The target is an ArsR family transcriptional regulator from Ewingella, possibly a single domain of the protein.

Target sequence: MNENDIFKALADPTRRAIFDKLVAGSMNASALREGMPITQSAMSQHLAVLRNAHLIREEKQGRFVNYDVDPDGVALIAQWLAKYRAFWPERIDSLKTLLKDME

Starting nanobody, numbered sequentially along the chain: QVQLVESGGGLVQPGGSLRLSCAASGFTFDDYVFNWYRQVPGQGLEWVTSIEVDGSTNYADSVKGRFTVSRDNPKSTVSLQMNSLKPEDTGVYYCMAATLVLGLERHWGQGTQVTVSS

The two are predicted to dock like this:
């Protein structure tokens, strides 16, 4: 896992938007372009950067190629954040505990 | 408990219309992105459309201009209006809800059958 590649890939606001869309649900490249003022060629380049950083993966569904988040990339982000747990906002931990107790 | 229940499927002639509904319960509807997927015979599972938390929509090329997704947050429902239906649209349509609010959560419905045939 290369956290440097992950941060470089997510430094771009368009790539963060693509990643957020894929977190919400897998989809093809054409669908990802909807609502973005970028060309098909630019989208292909963005997807290659995200894929090479192991943030996303291709899923072939017969003749369809869909993209989805790569769990390995998400895990690396989580591990990076965990190194700084002492600085995490206390209210996030408190909210998680509160929601758990409400169940 | 979390539930997604799709309805509105059926048999329709080519060129016809159907409106699918996805009723959600057991979670804070407003925090979720909703997706429609379809299982098309011989082609596997295909993403059809998404509607974001802010109401923004995305569509697969194969349905663009024919399908319209909408959400009614007060009623906790997502709708898929399907017009100009083609035999290629035949399949089982699934609603899927996704969020990152408390970590990645994805929930699937059981599906509703859509058949487009003469």
């Amino acid at each position: 896992m290369n956290e440097n590649d992950i941060f470089k890939a997510l430094a771009d606001p368009t790539r963060r938007a693509i990643f957020d869309k894929l977190v919400a649900g897998s989809m093809n490249a054409s669908a990802l372009r909807e609502g973005m003022p970028i060309t098909q060629s630019a989208m292909s380049q963005h997807l290659a950067v995200l894929r090479n950083a192991h943030l996303i993966r291709e899923e072939k569904q017969g003749r369809f190629v869909n993209y989805d988040v790569d769990p390995d990339g998400v895990a690396l982000i989580a591990q990076w954040l965990a190194k700084y747990r002492a600085f995490w906002p206390e209210r996030i931990d408190s909210l998680k505990t509160l929601l758990k107790d409400m169940e | 408990q979390v539930q997604l229940v799709e309805s509105g499927g059926g048999l329709v002639q080519p060129g016809g219309s159907l409106r699918l509904s996805c009723a959600a319960s057991g979670f804070t509807f407003d925090d979720y992105v909703f997706n429609w997927y379809r299982q098309v015979p011989g082609q596997g599972l295909e993403w059809v459309t998404s509607i974001e938390v802010d109401g923004s929509t995305n569509y697969a090329d194969s349905v663009k201009g024919r399908f319209t997704v909408s959400r009614d947050n007060p009623k906790s429902t997502v709708s898929l209006q399907m017009n100009s239906l083609k035999p290629e649209d035949t399949g089982v349509y699934y609603c899927m809800a996704a969020t990152l609010v408390l970590g990645l959560e994805r929930h699937w419905g059981q599906g509703t059958q859509v058949t487009v045939s003469s």

Nothing here was measured: all structures and all changes in binding are computed predictions.

The first variant, N58P/L102Q, is predicted to bind more weakly than the starting design, our initial reference. Proline constrains the backbone of the binder's CDR2, and glutamine makes a CDR3 position polar. Neither design has a reliable placement on the target, so no contact explains the loss.

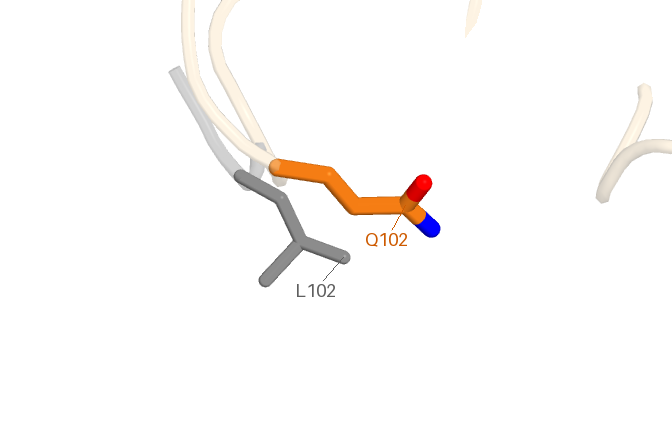
L102Q with the old binder laid onto the new pose and no target residue near enough to draw; close-ups show old side chains in gray, new ones in orange and target residues in blue. Dashes in these pictures mark polar contacts in a single prediction; only those that persist from model to model count as bonds in the text.

N35F/R106K also weakens predicted binding. It exchanges a small CDR1 amide for an aromatic ring and keeps the positive charge at CDR3 position 106. The binding mode remains uncertain, and the two effects cannot be separated.

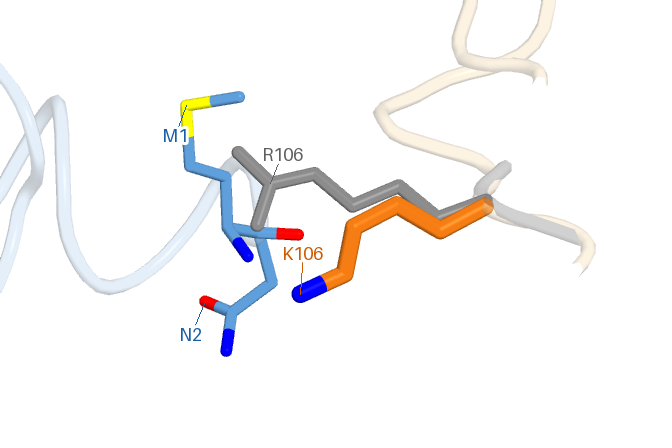
R106K with the target's Met1 and Asn2, the old binder laid onto the new pose.

With Y59F/L100A, predicted binding is about unchanged. The binder's Phe59 in CDR2 grazes the target's Glu34, and its Ala100 in CDR3 just reaches the target's Val23. Such glancing contacts apparently add little, and the starting design remains the reference.

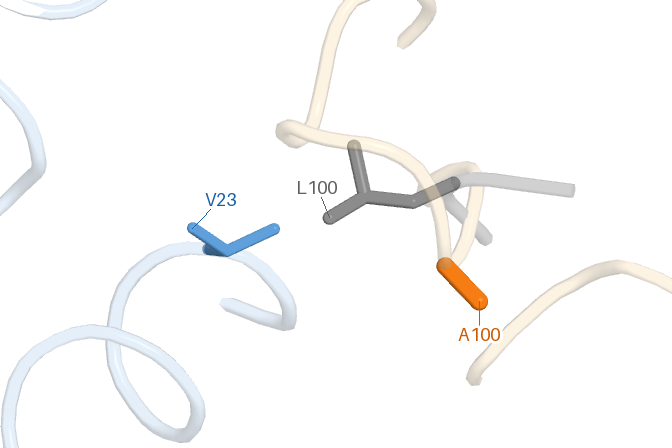
L100A with the target's Val23.

The variant N58L/L100I/R106I is predicted to bind more weakly. It removes a polar group from CDR2 and a charge from CDR3, leaving aliphatic side chains at all three positions. This more hydrophobic surface finds no convincing fit on the target.

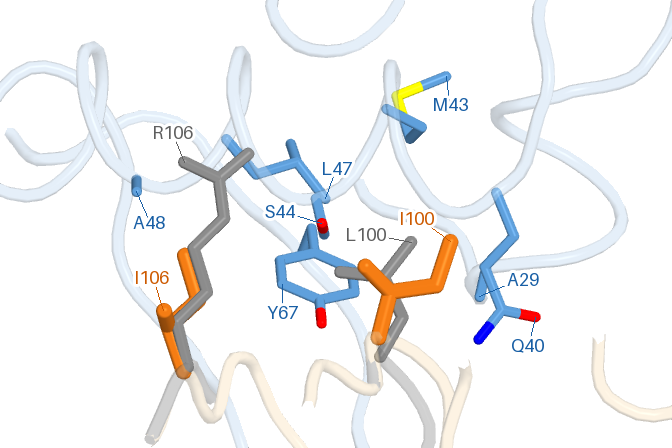
L100I and R106I with target residues including Gln40, Met43, Leu47 and Tyr67, the old binder laid onto the new pose.

Weaker binding is also predicted for N35Q/S50R/E52I. The CDR1 amide grows longer, while CDR2 gains a positive charge and loses a negative one. The complex is again too uncertain to tell which change is responsible.

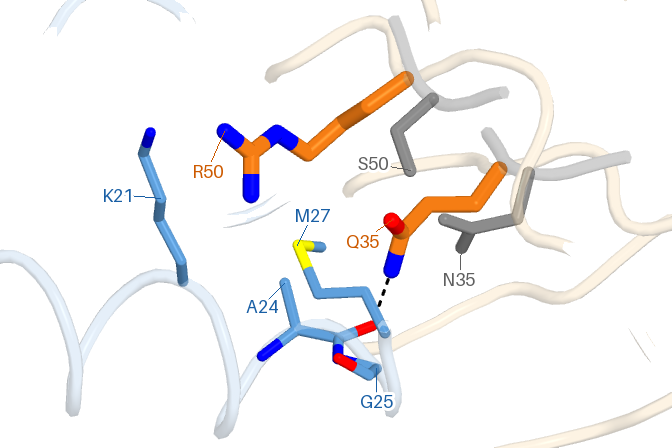
N35Q and S50R with the target's Lys21, Ala24, Gly25 and Met27.

A98I, on its own, is predicted to bind more weakly. Isoleucine adds branched hydrophobic bulk near the start of CDR3, but there are no dependable contacts to show why that is unfavorable. None of the substitutions so far is kept.

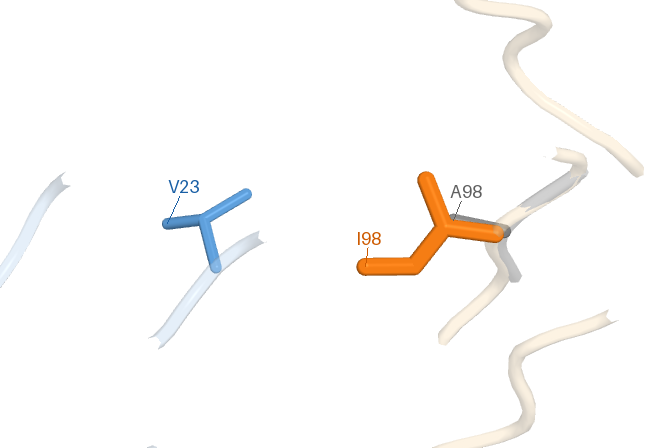
A98I with the target's Val23, the old binder laid onto the new pose.

N58R/A98K/R106K is predicted to bind far more tightly and becomes the reference. The nanobody now has a defined position on the target. Its Lys98 forms a salt bridge with the target's Asp68 and a hydrogen bond to the backbone of the target's Leu22. Its Lys106 pairs with both Glu59 and Asp68, acidic residues on the target's strands, while its Arg58 rests against the target's Lys21.

Two lysines facing an acidic patch offer a plausible explanation, though this variant cannot apportion the credit. Recall that R106K brought no improvement when paired with N35F, so its value may depend on the residues around it.

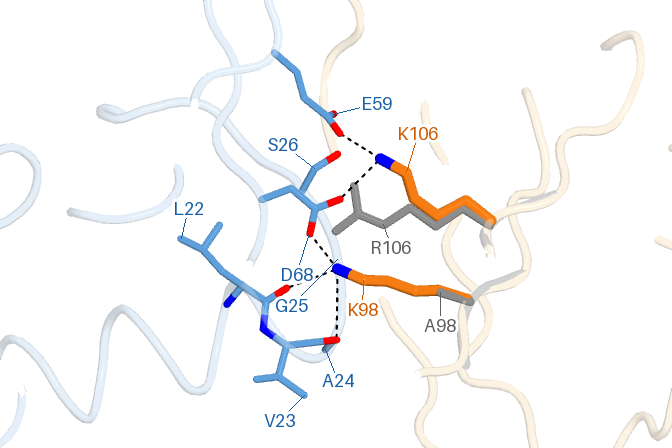
R106K and A98K with the target's Leu22 through Ser26, Glu59 and Asp68.

For E52S/K106H, the prediction is much weaker binding. The binder's His106 hydrogen-bonds to the target's Asp68, but both of the lysine's salt bridges are gone, as might be expected of a shorter, mostly neutral side chain. In CDR2, Ser52 only brushes the target's Ala24, against which Glu52 had rested.

Elsewhere, the binder's Lys98 gains contact with the target's Val23, and its framework Tyr37 loses a hydrogen bond to the target's Ser26. The lost charge pairing is a likely cost, although either substitution could contribute.

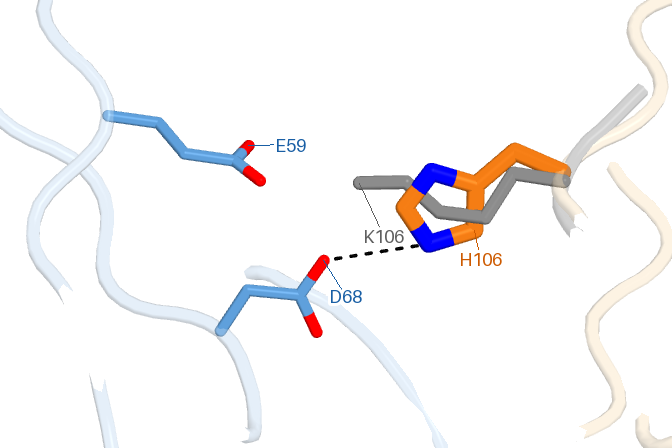
K106H with the target's Glu59 and Asp68.

V33W/R58Y is likewise predicted to bind far more weakly. In the reference, the binder's Val33 in CDR1 lies against the target's Ala24, and its Arg58 against the target's Lys21. With aromatic rings at both positions, the complex loses its defined arrangement. Tryptophan may be too large for the space that valine fills, but it is not tested alone.

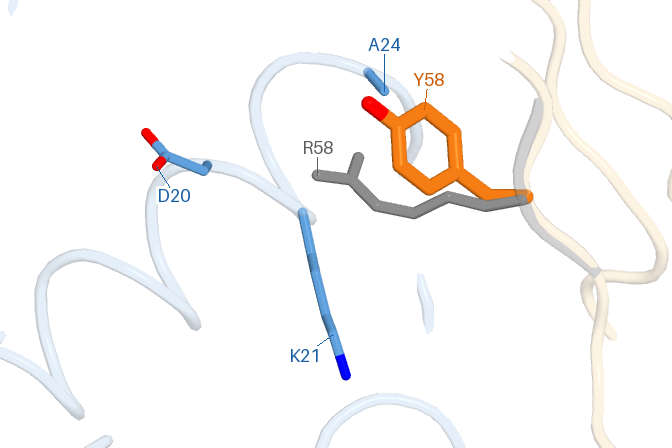
R58Y with the target's Asp20, Lys21 and Ala24, the variant laid onto the earlier design's pose.

E52R is predicted to bind more tightly and is carried forward as the reference. The binder's Glu52 simply lay against the target's Ala24, whereas Arg52 forms a salt bridge with Asp20 on the same helix and hydrogen-bonds to that residue's backbone. The binder's Arg58 now pairs with Asp20 too. Because only one residue changes, the gain belongs to this substitution, probably because a long, positive side chain complements the aspartate where a negative one could not.

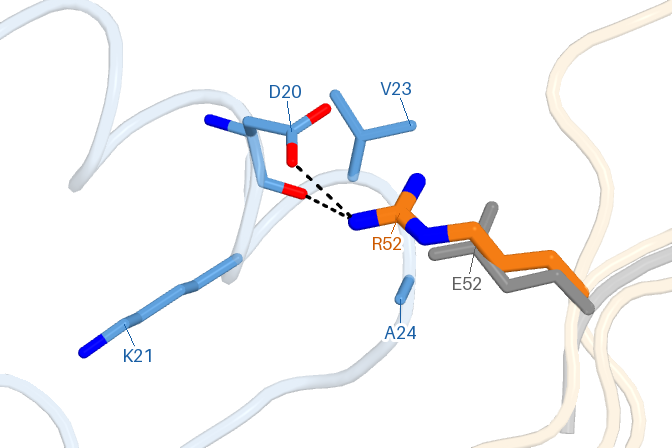
E52R with the target's Asp20, Lys21, Val23 and Ala24.

With N35S/R52E, predicted binding becomes much weaker. The restored Glu52 makes only faint contact with the target's Ala24, and the binder loses its salt bridges to the target's Asp20 from both positions 52 and 58. The binder's Ser35 keeps the hydrogen bond that Asn35 made to the Ala24 backbone, and its Lys98 gains one to the backbone of the target's Val23. The charge reversal is the likeliest cause, though a cost from serine cannot be excluded.

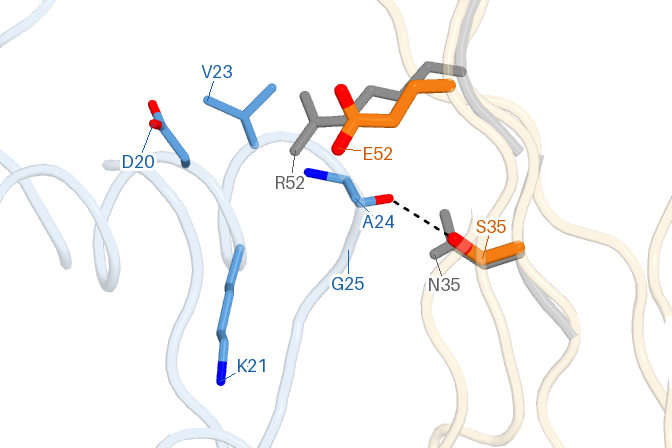
R52E and N35S with the target's Asp20, Lys21, Val23, Ala24 and Gly25.

V33I/L102G is predicted to bind more tightly, and this variant takes over as the reference. With one more carbon than valine, the binder's Ile33 touches the target's Val23 as well as Ala24. The binder's Lys98 also adds a hydrogen bond to the Val23 backbone.

Neither leucine nor glycine at CDR3 position 102 makes a lasting contact with the target. Better hydrophobic packing at position 33 is the visible explanation, but glycine could also help by letting the loop adjust.

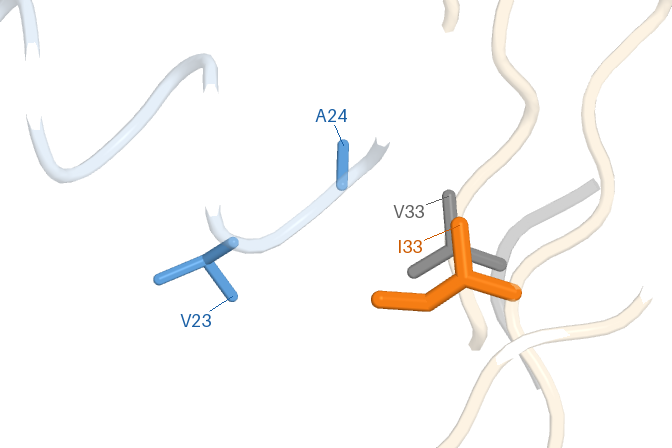
V33I with the target's Val23 and Ala24.

Far weaker binding is predicted for R52K/K98M, and the nanobody no longer has a reliable placement. Lysine keeps the charge at position 52, but lacks the guanidinium group that lets arginine make several polar contacts at once, as it does at the target's Asp20. Methionine roughly matches the length of the binder's Lys98, yet cannot replace its salt bridge to the target's Asp68 or its hydrogen bonds to the Leu22 and Val23 backbone. Either change could be costly.

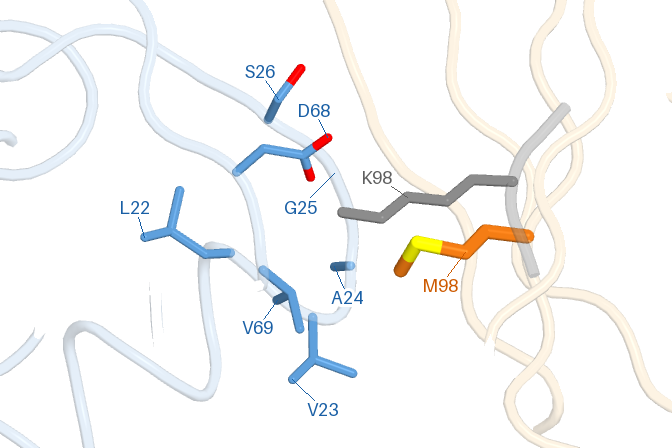
K98M with the target's Leu22 through Ser26, Asp68 and Val69.

R58G leaves predicted binding essentially the same, so the reference keeps its arginine. The binder's Arg58 forms a salt bridge with the target's Asp20 and lies against the target's Lys21, while Gly58 has no stable contact. The arginine's attraction to Asp20 may be offset by repulsion from Lys21. A salt bridge seen in a structure need not be a net benefit.

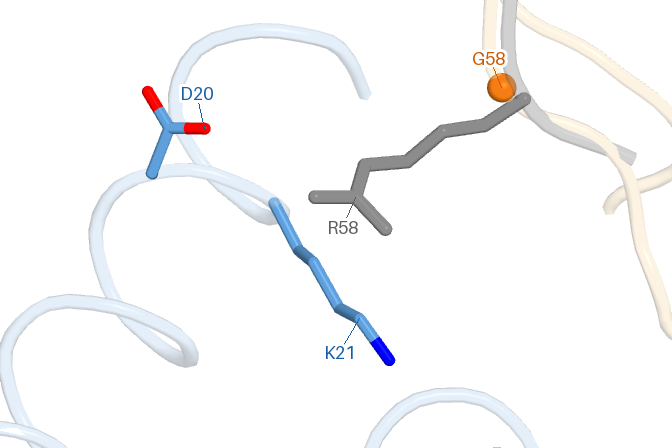
R58G with the target's Asp20 and Lys21.

The variant R52M/V53Y/K98M is predicted to bind much more weakly, and its position on the target becomes uncertain. The methionines remove the charges that paired with the target's Asp20 and Asp68. The tyrosine replaces a CDR2 valine that had no consistent target contact. Losing both charged anchors probably accounts for the result, leaving the effect of Tyr53 unknown.

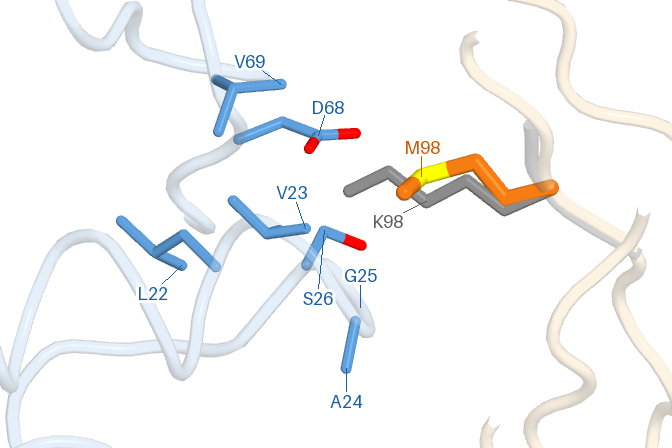
K98M with the target's Leu22 through Ser26, Asp68 and Val69, the variant laid onto the earlier design's pose.

K98L alone is predicted to bind far more weakly, again without a well-defined complex. Leucine has no amino group to pair with the target's Asp68 or to donate hydrogen bonds to the backbone of its Leu22 and Val23. Those residues lie at the end of a helix, where free carbonyl groups tend to welcome a positive charge.

This substitution isolates the importance of the binder's Lys98. It also suggests that K98M could explain much of the loss in both variants containing it, so lysine at position 52 remains an open question.

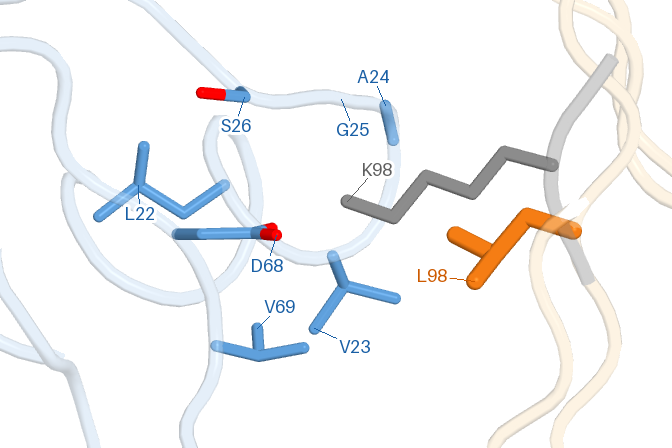
K98L with the target's Leu22 through Ser26, Asp68 and Val69.

The best design overall is the reference reached with V33I/L102G, which differs from the start by V33I/E52R/N58R/A98K/L102G/R106K. It is predicted to bind far more tightly than the starting nanobody, with a confidently modelled interface.

Final sequence: QVQLVESGGGLVQPGGSLRLSCAASGFTFDDYIFNWYRQVPGQGLEWVTSIRVDGSTRYADSVKGRFTVSRDNPKSTVSLQMNSLKPEDTGVYYCMAKTLVGGLEKHWGQGTQVTVSS

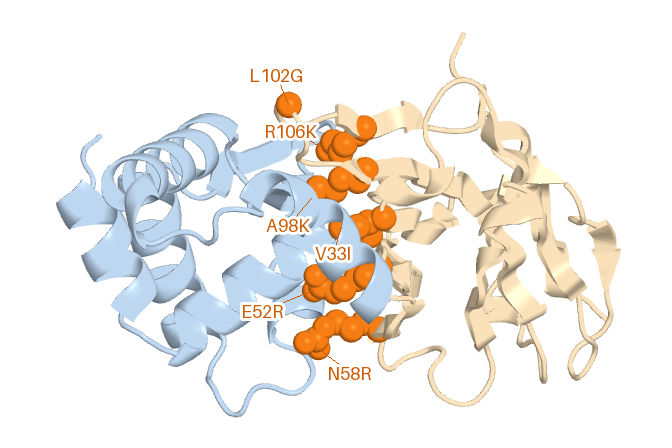
The whole final complex, with the target in pale blue, the binder in pale orange and the side chains that differ from the start as orange spheres.

For this target, the predictions favor positive side chains directed at two acidic sites, together with modest hydrophobic packing. The binder's Lys98 has the clearest support, linking the target's Asp68 to the backbone of Leu22 and Val23. Its Arg52, also supported by a single substitution, engages the target's Asp20. Its Lys106 spans the target's Glu59 and Asp68, though it was only ever changed in combination.

The target's Val23 and Ala24 appear to suit a medium aliphatic residue such as the binder's Ile33, with the binder's Asn35 hydrogen-bonding to the Ala24 backbone. In CDR3, Leu100 covers the target's Val23 and Val69, and Leu104 its Val69 and Pro71. The framework also takes part, although no variant tests it: Tyr37 hydrogen-bonds to the target's Ser26, Trp47 lies against Met27, and the backbones of Leu45 and Asp61 bond to the target's Gln61 and Glu34, respectively.

Binder position 58 tolerates losing its side chain, and position 102 needs no direct contact. The predictions argue against hydrophobic replacements for Lys98 and against an acidic residue at position 52. Less certainly, since they come from combined substitutions, they discourage histidine at 106 and large aromatic rings at 33 or 35.